# A nanobody at the strand and helix of YhcF

The target is YhcF, a DNA-binding transcriptional regulator of the GntR family: MTLTITLTDGASPSEEIEHQIREEITSGRLGVGTRLPSVRQLAADVGVAAGTVAKAYKRLEADGTVVTSGRGGTRVGERHGAAAQTVVARARELVRAARTEGADLDEAVRVLRAVWDD

The starting binder is a nanobody: DVQLVESGGGLVQPGGSLRLSCAASGRTSSLRTMGWFRQAPGKAREFVVAILLSGTTNDAVSLEGRFTISRDNAKNTVYLQINSLRPEDTAVYYCASAPRYIFSNSGYESDYDYWGQGTLVTVSS

Here is the predicted structure of the unmutated complex.
Amino acid sequence: MTLTITLTDGASPSEEIEHQIREEITSGRLGVGTRLPSVRQLAADVGVAAGTVAKAYKRLEADGTVVTSGRGGTRVGERHGAAAQTVVARARELVRAARTEGADLDEAVRVLRAVWDD
Amino acid sequence: DVQLVESGGGLVQPGGSLRLSCAASGRTSSLRTMGWFRQAPGKAREFVVAILLSGTTNDAVSLEGRFTISRDNAKNTVYLQINSLRPEDTAVYYCASAPRYIFSNSGYESDYDYWGQGTLVTVSS
Repeated sequence: MTLTITLTDGASPSEEIEHQIREEITSGRLGVGTRLPSVRQLAADVGVAAGTVAKAYKRLEADGTVVTSGRGGTRVGERHGAAAQTVVARARELVRAARTEGADLDEAVRVLRAVWDD
Repeated sequence: DVQLVESGGGLVQPGGSLRLSCAASGRTSSLRTMGWFRQAPGKAREFVVAILLSGTTNDAVSLEGRFTISRDNAKNTVYLQINSLRPEDTAVYYCASAPRYIFSNSGYESDYDYWGQGTLVTVSS
């Protein structure tokens, strides 16, 4: 697990924490099912109130970016990651097929656009 | 902006112990995460352990708890206690710091901004 938090003066810490966790998930540094630090632990480690971290986690939970269970804590959500993983898996198949046929990126994109409208 | 100076390296016998120190100077905001890496002869530099300002530690999974990190925030100094030393622990040990709070057991060199010159630990075979 790799999570990196930078807090700046004058910015909302809750929004910074939410944004940076979302970025780590989007970039793949936090994979699906990865456990985040507890609210209390993260708050203590970065020097903010627990409510600040709880607010960030609630916002991430609201759209399925993370999920919380009583025993498992807060983890990177499968709904957000699962949908993206399916699309990524199919995109990798397209890229592989295109390269086998000698197509470049522009040609692959043109095929994708054509199929999209079917 | 930050200078890191390691000390405490030397020659030790297998089974022995050694305590390394890393004295830091510079802005406290650049020392939010401090850690130790090591580079054995002929190998890539690898993550050992890191510690946050809070005292929370992140250890490399493979080190079996033989490496204990601590920090004295008043002195801006980080320590690495190495116990039950083995010949494979022979390496140059580097102190590193970052202005970010890093929660990682798979520490990457690119996450750390500042580096010391290293201190050599040799474990006789």

The site joins the target's N-terminal strand, T2 to I5, with a helix carrying Q41, L42, D45 and V46. The binder's CDR3 loop pairs with the strand through the backbones of Y101 and F103, whose rings lie against nonpolar side chains. In CDR2, S54 and T56 hydrogen-bond to target D45. Numbering is sequential along each chain rather than by an antibody scheme, and all swaps are in the binder.

Every structure and outcome here is computed, with no experiment behind it.

## CDR3 along the strand

The first candidate, F103→W/S106→E, pushes predicted binding upward. W103 keeps the backbone pairing with target L3 and the packing on M1 and L3, but trades L42, D45 and V46 for L36 and P37. Binder Y101 now reaches L3, and R32 in CDR1 bonds to the backbone of target V46, while T56 lets go of D45. E106, like the serine, only grazes the target. The larger ring plausibly fills the nonpolar surface better, though neither swap is tested alone. Both are carried forward.

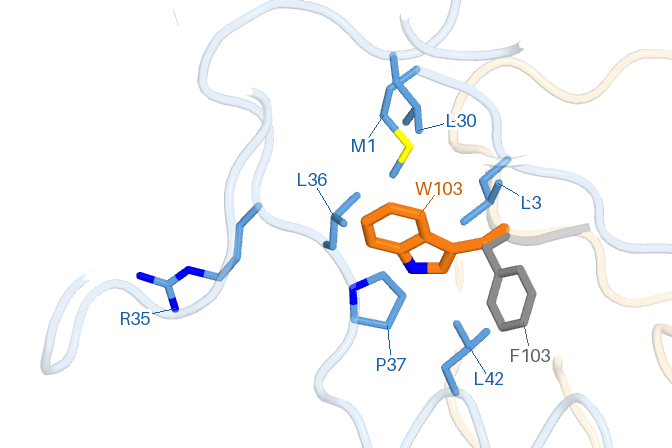
F103→W near target M1, L3, L36 and P37, with the old side chain gray, the new one orange and target residues blue. Each close-up shows one of several predicted models, with close polar atoms joined by dashes; the description keeps to bonds found in a majority of the models.

The model says Y101→F/S104→T weakens the interface relative to the best design so far. F101 still pairs with target I5 and covers L3, I5, L42, D45 and V46, and T104 repeats the serine's hydrogen bonds to target M1 and T2. The contacts do not explain the decline from removing a hydroxyl and adding a methyl. Neither swap is kept.

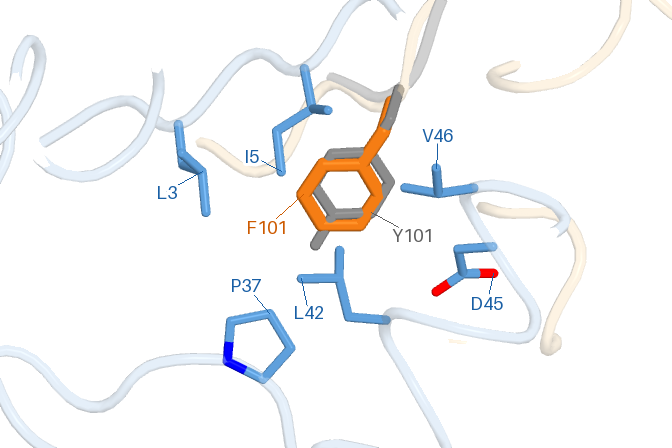
Y101→F among target L3, I5, L42, D45 and V46.

The predicted affinity of R32→Q/I102→T comes out far behind, and the binder cannot be placed reliably. Glutamine lacks the charge and reach of the arginine that bonds to target V46. I102 only brushes target L3 and T4, but it sits between the backbone-paired residues, where a more polar side chain might unsettle the loop. Either swap could be responsible.

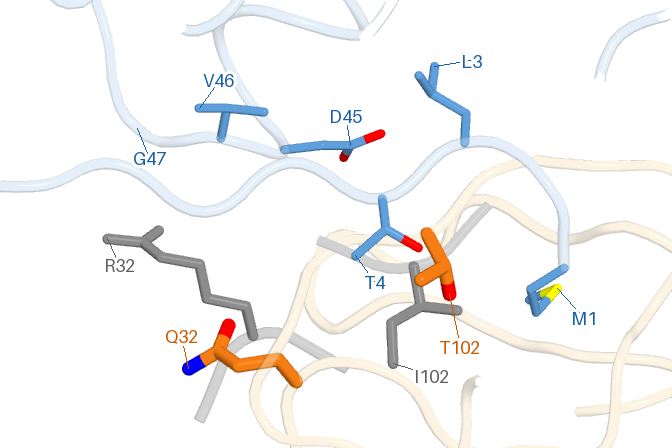
R32→Q and I102→T with target L3, T4, D45 and V46.

R32→H/Y101→L brings a large predicted loss, again without a dependable pose. Histidine may be too short to reach the backbone of target V46. Leucine is nonpolar but lacks the broad, flat face with which Y101 spans the target's strand and helix. The binder keeps R32 and Y101.

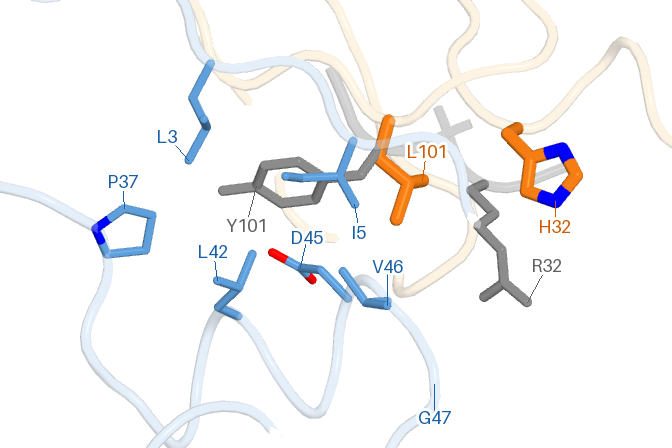
Y101→L and R32→H beside target L3, I5, L42 and V46.

G107→A/Y108→H moves modelled binding upward. Neither new residue touches the target steadily, and the old tyrosine only skimmed target T2. The gain in contact lies next door, where binder E106 now hydrogen-bonds to the backbone of target M1. Alanine is less flexible than glycine, so the effect may come through loop shape. The pair joins the best design so far.

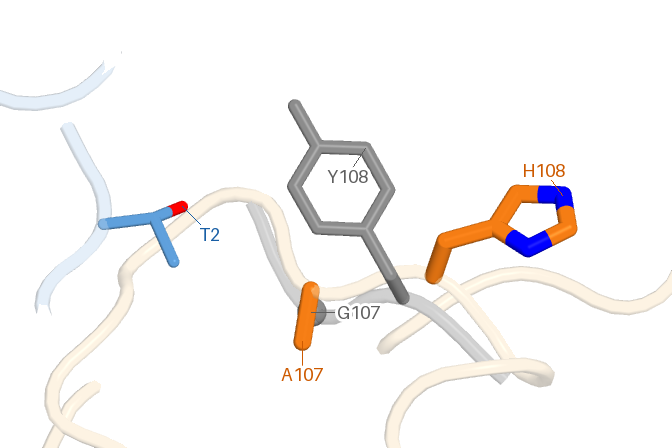
Y108→H and G107→A with target T2.

## Where strand meets helix

According to the model, S54→G/Y101→E greatly weakens the interface, leaving no trustworthy pose. Glycine removes a hydroxyl that bonds to target D45. Glutamate puts a negative charge among target L3, I5, L42 and V46, close to the acidic D45. Burying a charge there is probably the costlier change, and the candidate is dropped.

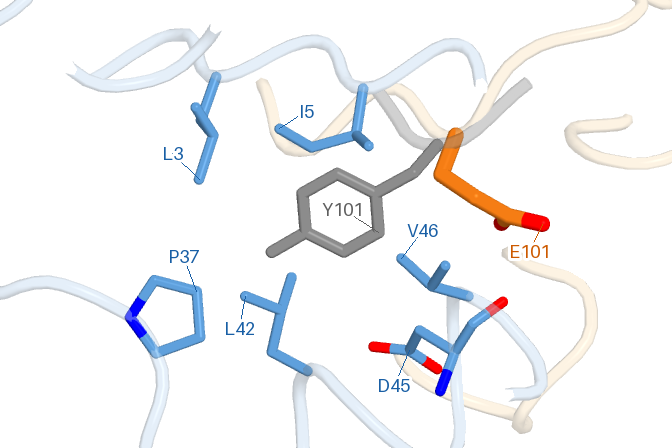
Y101→E among target L3, I5, L42, D45 and V46.

R32→V/Y101→E also falls far behind in expected affinity and finds no settled position. In the best design so far, R32 only lightly touches target D45, V46 and G47, so valine has little direct contact to lose, although it removes a positive charge near an acid. A second collapse with E101 supports the inference that this hollow suits an aromatic ring.

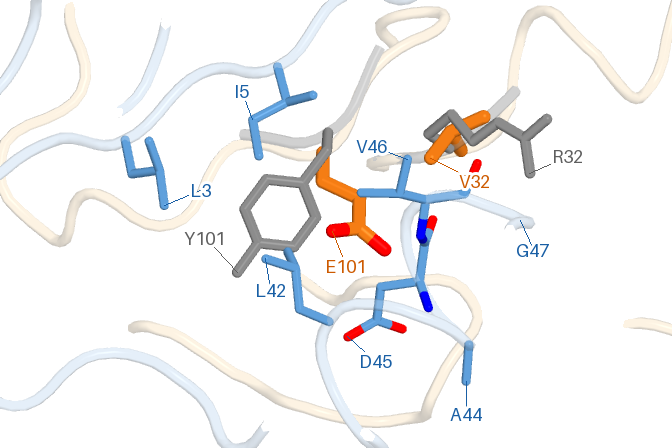
Y101→E and R32→V near target I5, L42, D45 and V46, with the variant laid onto the earlier design's pose.

With S54→R/S104→M comes a steep predicted loss and a shifted pose. Arginine might seem a natural partner for target D45, yet it rests on G47 and gives up the serine's hydrogen bonds. M104 still lies against target T2 but loses the bonds to M1 and T2. Binder L53 releases D45, and Y101 leaves L3 and I5. Both sites appear to suit short residues that can hydrogen-bond at close range, and both serines stay.

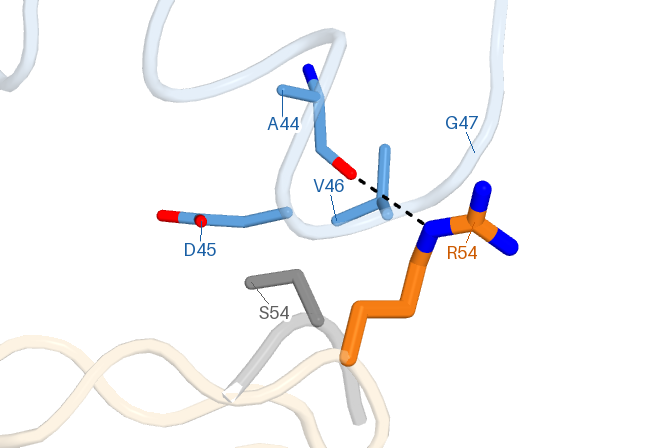
S54→R near target A44, D45, V46 and G47, with the old binder laid onto the new pose.

## The ends of the paired strand

R100→L/E106→D drives predicted binding sharply downward. L100 lies on target T4 and T6 just as arginine does, while the shorter D106 bonds to target T2 instead of the M1 backbone. Binder L53 and S54 lose their backbone bonds to D45, and Y101 loses L3. New contacts from T56 to D45 and I102 to T4 evidently do not compensate, so the pair is discarded.

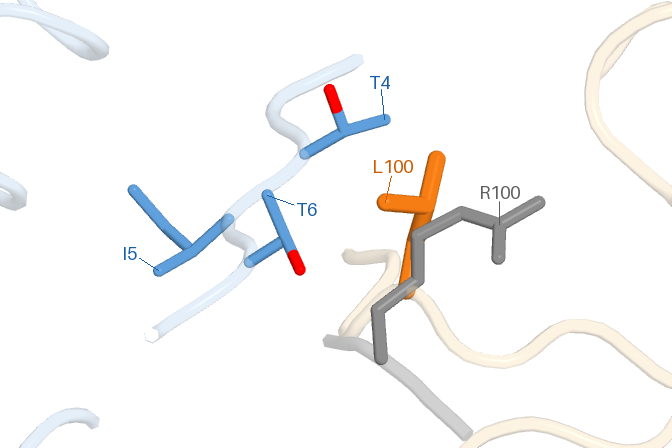
R100→L beside target T4, I5 and T6.

The model finds the interface much weaker with L52→M/N105→I and offers no credible pose. Binder N105 rests on target M1 and hydrogen-bonds to it, backbone to backbone and through its amide side chain. Isoleucine cannot make the side-chain bond, and its branching may strain the loop. That looks more disruptive than replacing the leucine against target D45 with methionine, but the two are not separated.

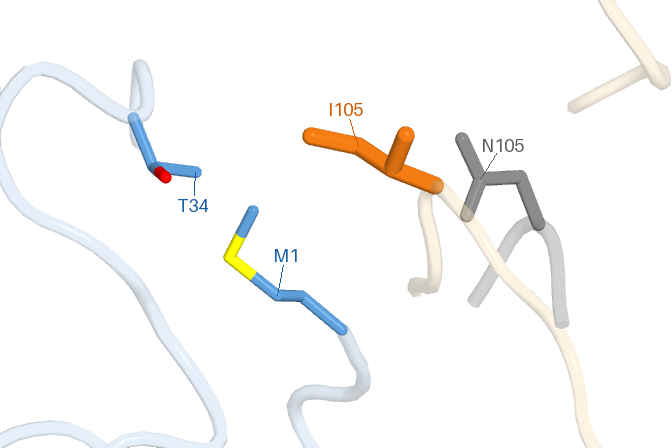
N105→I near target M1 and T34.

## CDR2 and the rim of the site

Set against the best design so far, L53→F/S54→T comes out behind in computed affinity. F53 loses the leucine's backbone bond to target D45 and finds no lasting contact. T54 touches D45 and bonds to its backbone, replacing the serine's bonds. Although T56 regains D45 and W103 reaches target I5, Y101 slips off L3, I5 and L42. Extra bulk in CDR2 may disturb the seating of CDR3.

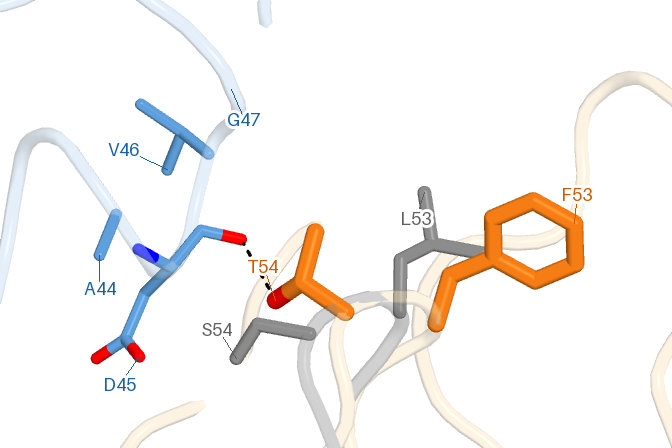
S54→T and L53→F beside target A44, D45 and V46, with the old binder laid onto the new pose.

For L53→I/E106→W, the prediction is a large loss. I53 no longer holds target D45, and W106 merely skims M1 and T2 where glutamate made a hydrogen bond. Binder S54 loses its backbone bond to D45, and Y101 comes off L3 and I5, despite gains at T56 and W103. Tryptophan apparently finds little to bury itself against here. The binder keeps L53 and E106.

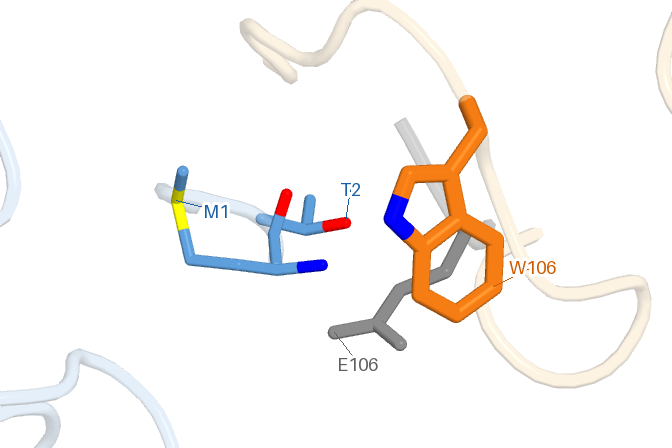
E106→W next to target M1 and T2.

S54→G/P99→K nudges nothing out of place at Y101 and raises predicted binding.
G54 gives up the serine hydroxyl but keeps its backbone bond to target D45, and binder G55 adds its own. L53 exchanges its backbone bond for packing on D45, and R32 settles against target V46. Consecutive glycines may let the backbone wrap the aspartate more closely. Position 99 makes no steady contact before or after, though removing proline could relax CDR3. Both swaps are kept, which points to E101 as the likelier problem in the earlier G54 candidate.

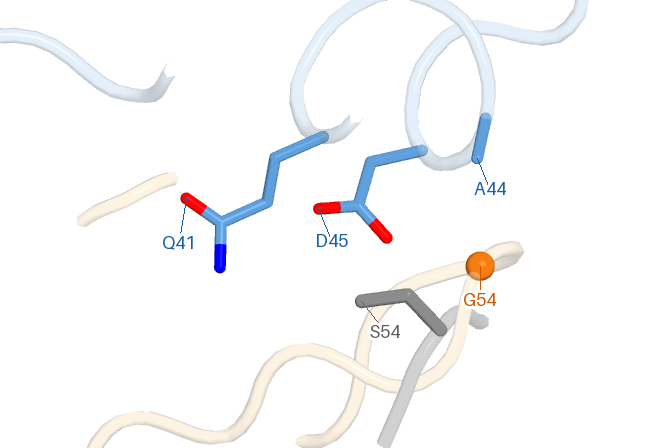
S54→G beside target Q41, A44 and D45.

The model says G54→R/T56→V severely weakens the interface, and no reliable pose remains. Arginine may crowd the turn whose backbone bonds to target D45. Valine matches threonine in shape but lacks the hydroxyl to bond to that same aspartate. Neither is adopted.

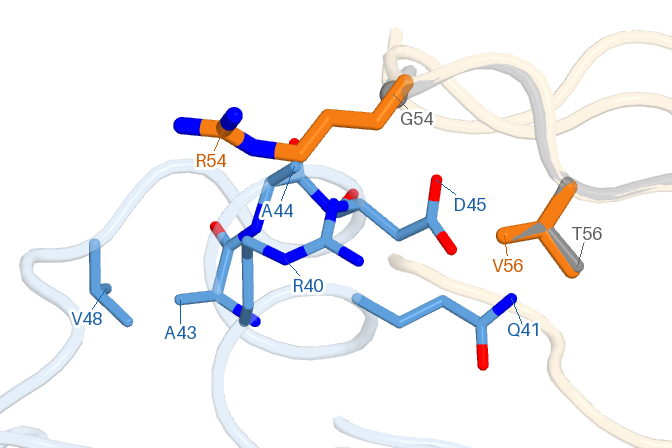
G54→R and T56→V near target Q41, A44 and D45, with the variant laid onto the earlier design's pose.

In predicted affinity, I102→T/E106→L trails far behind, with no clear placement on the target. I102 now rests against target T4, and threonine offers less nonpolar surface for that contact. Leucine cannot hydrogen-bond through its side chain, which may cost position 106 its hold on target M1. The pair is set aside.

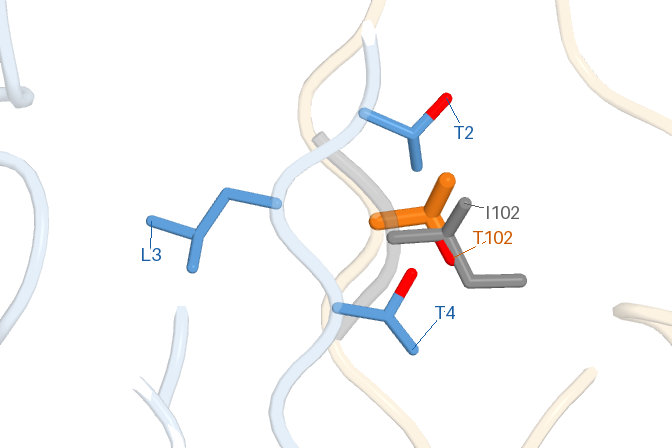
I102→T opposite target T2, L3 and T4.

T56→L/I102→N gives a large predicted loss and no dependable pose. Leucine removes the hydroxyl directed at target D45, while asparagine puts a polar amide against target T4 and suits a strand less well than isoleucine. Both changes echo earlier losses, though neither is isolated.

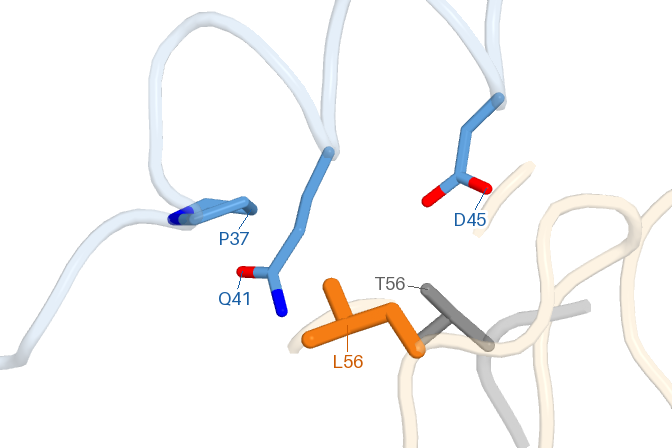
T56→L near target P37, Q41 and D45.

## What the target wants

The best design overall carries S54→G/P99→K/F103→W/S106→E/G107→A/Y108→H. Its modelled interface is confident, and it is predicted to bind far better than the start: DVQLVESGGGLVQPGGSLRLSCAASGRTSSLRTMGWFRQAPGKAREFVVAILLGGTTNDAVSLEGRFTISRDNAKNTVYLQINSLRPEDTAVYYCASAKRYIWSNEAHESDYDYWGQGTLVTVSS

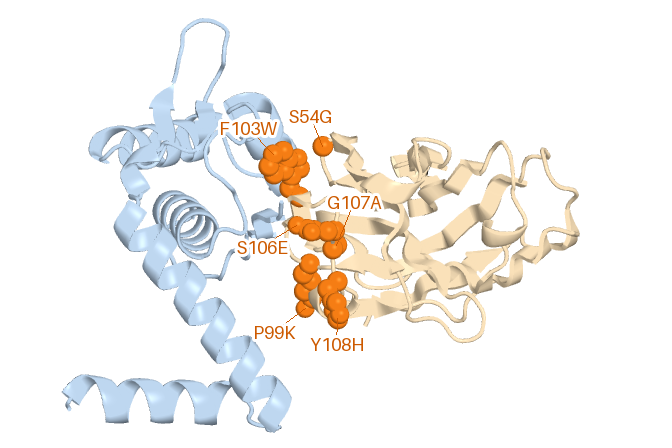
The final complex, with the target pale blue, the binder pale orange and side chains that differ from the start as orange spheres.

The predictions favor a CDR3 that pairs with the target's strand at L3 and I5 and presents large aromatic rings: Y101 across L3, I5, L42, D45 and V46, and W103 on M1, L3 and P37. Between them, they favor nonpolar, branched I102 against target T4. At target M1 and T2 they favor the hydrogen-bonding residues S104, N105 and E106.

On the helix, they favor a compact CDR2 turn around target D45, with backbone bonds from G54 and G55, a hydroxyl from T56, and packing from L52 and L53. Binder R32 adds a long reach to target V46.

Candidates fare worse in the model when they replace R32 or Y101, make position 102 polar, enlarge position 54, or put nonpolar side chains at 56 or 104 to 106. Because swaps always come in pairs, these preferences are inferences, firmest where the same position fares poorly with different partners.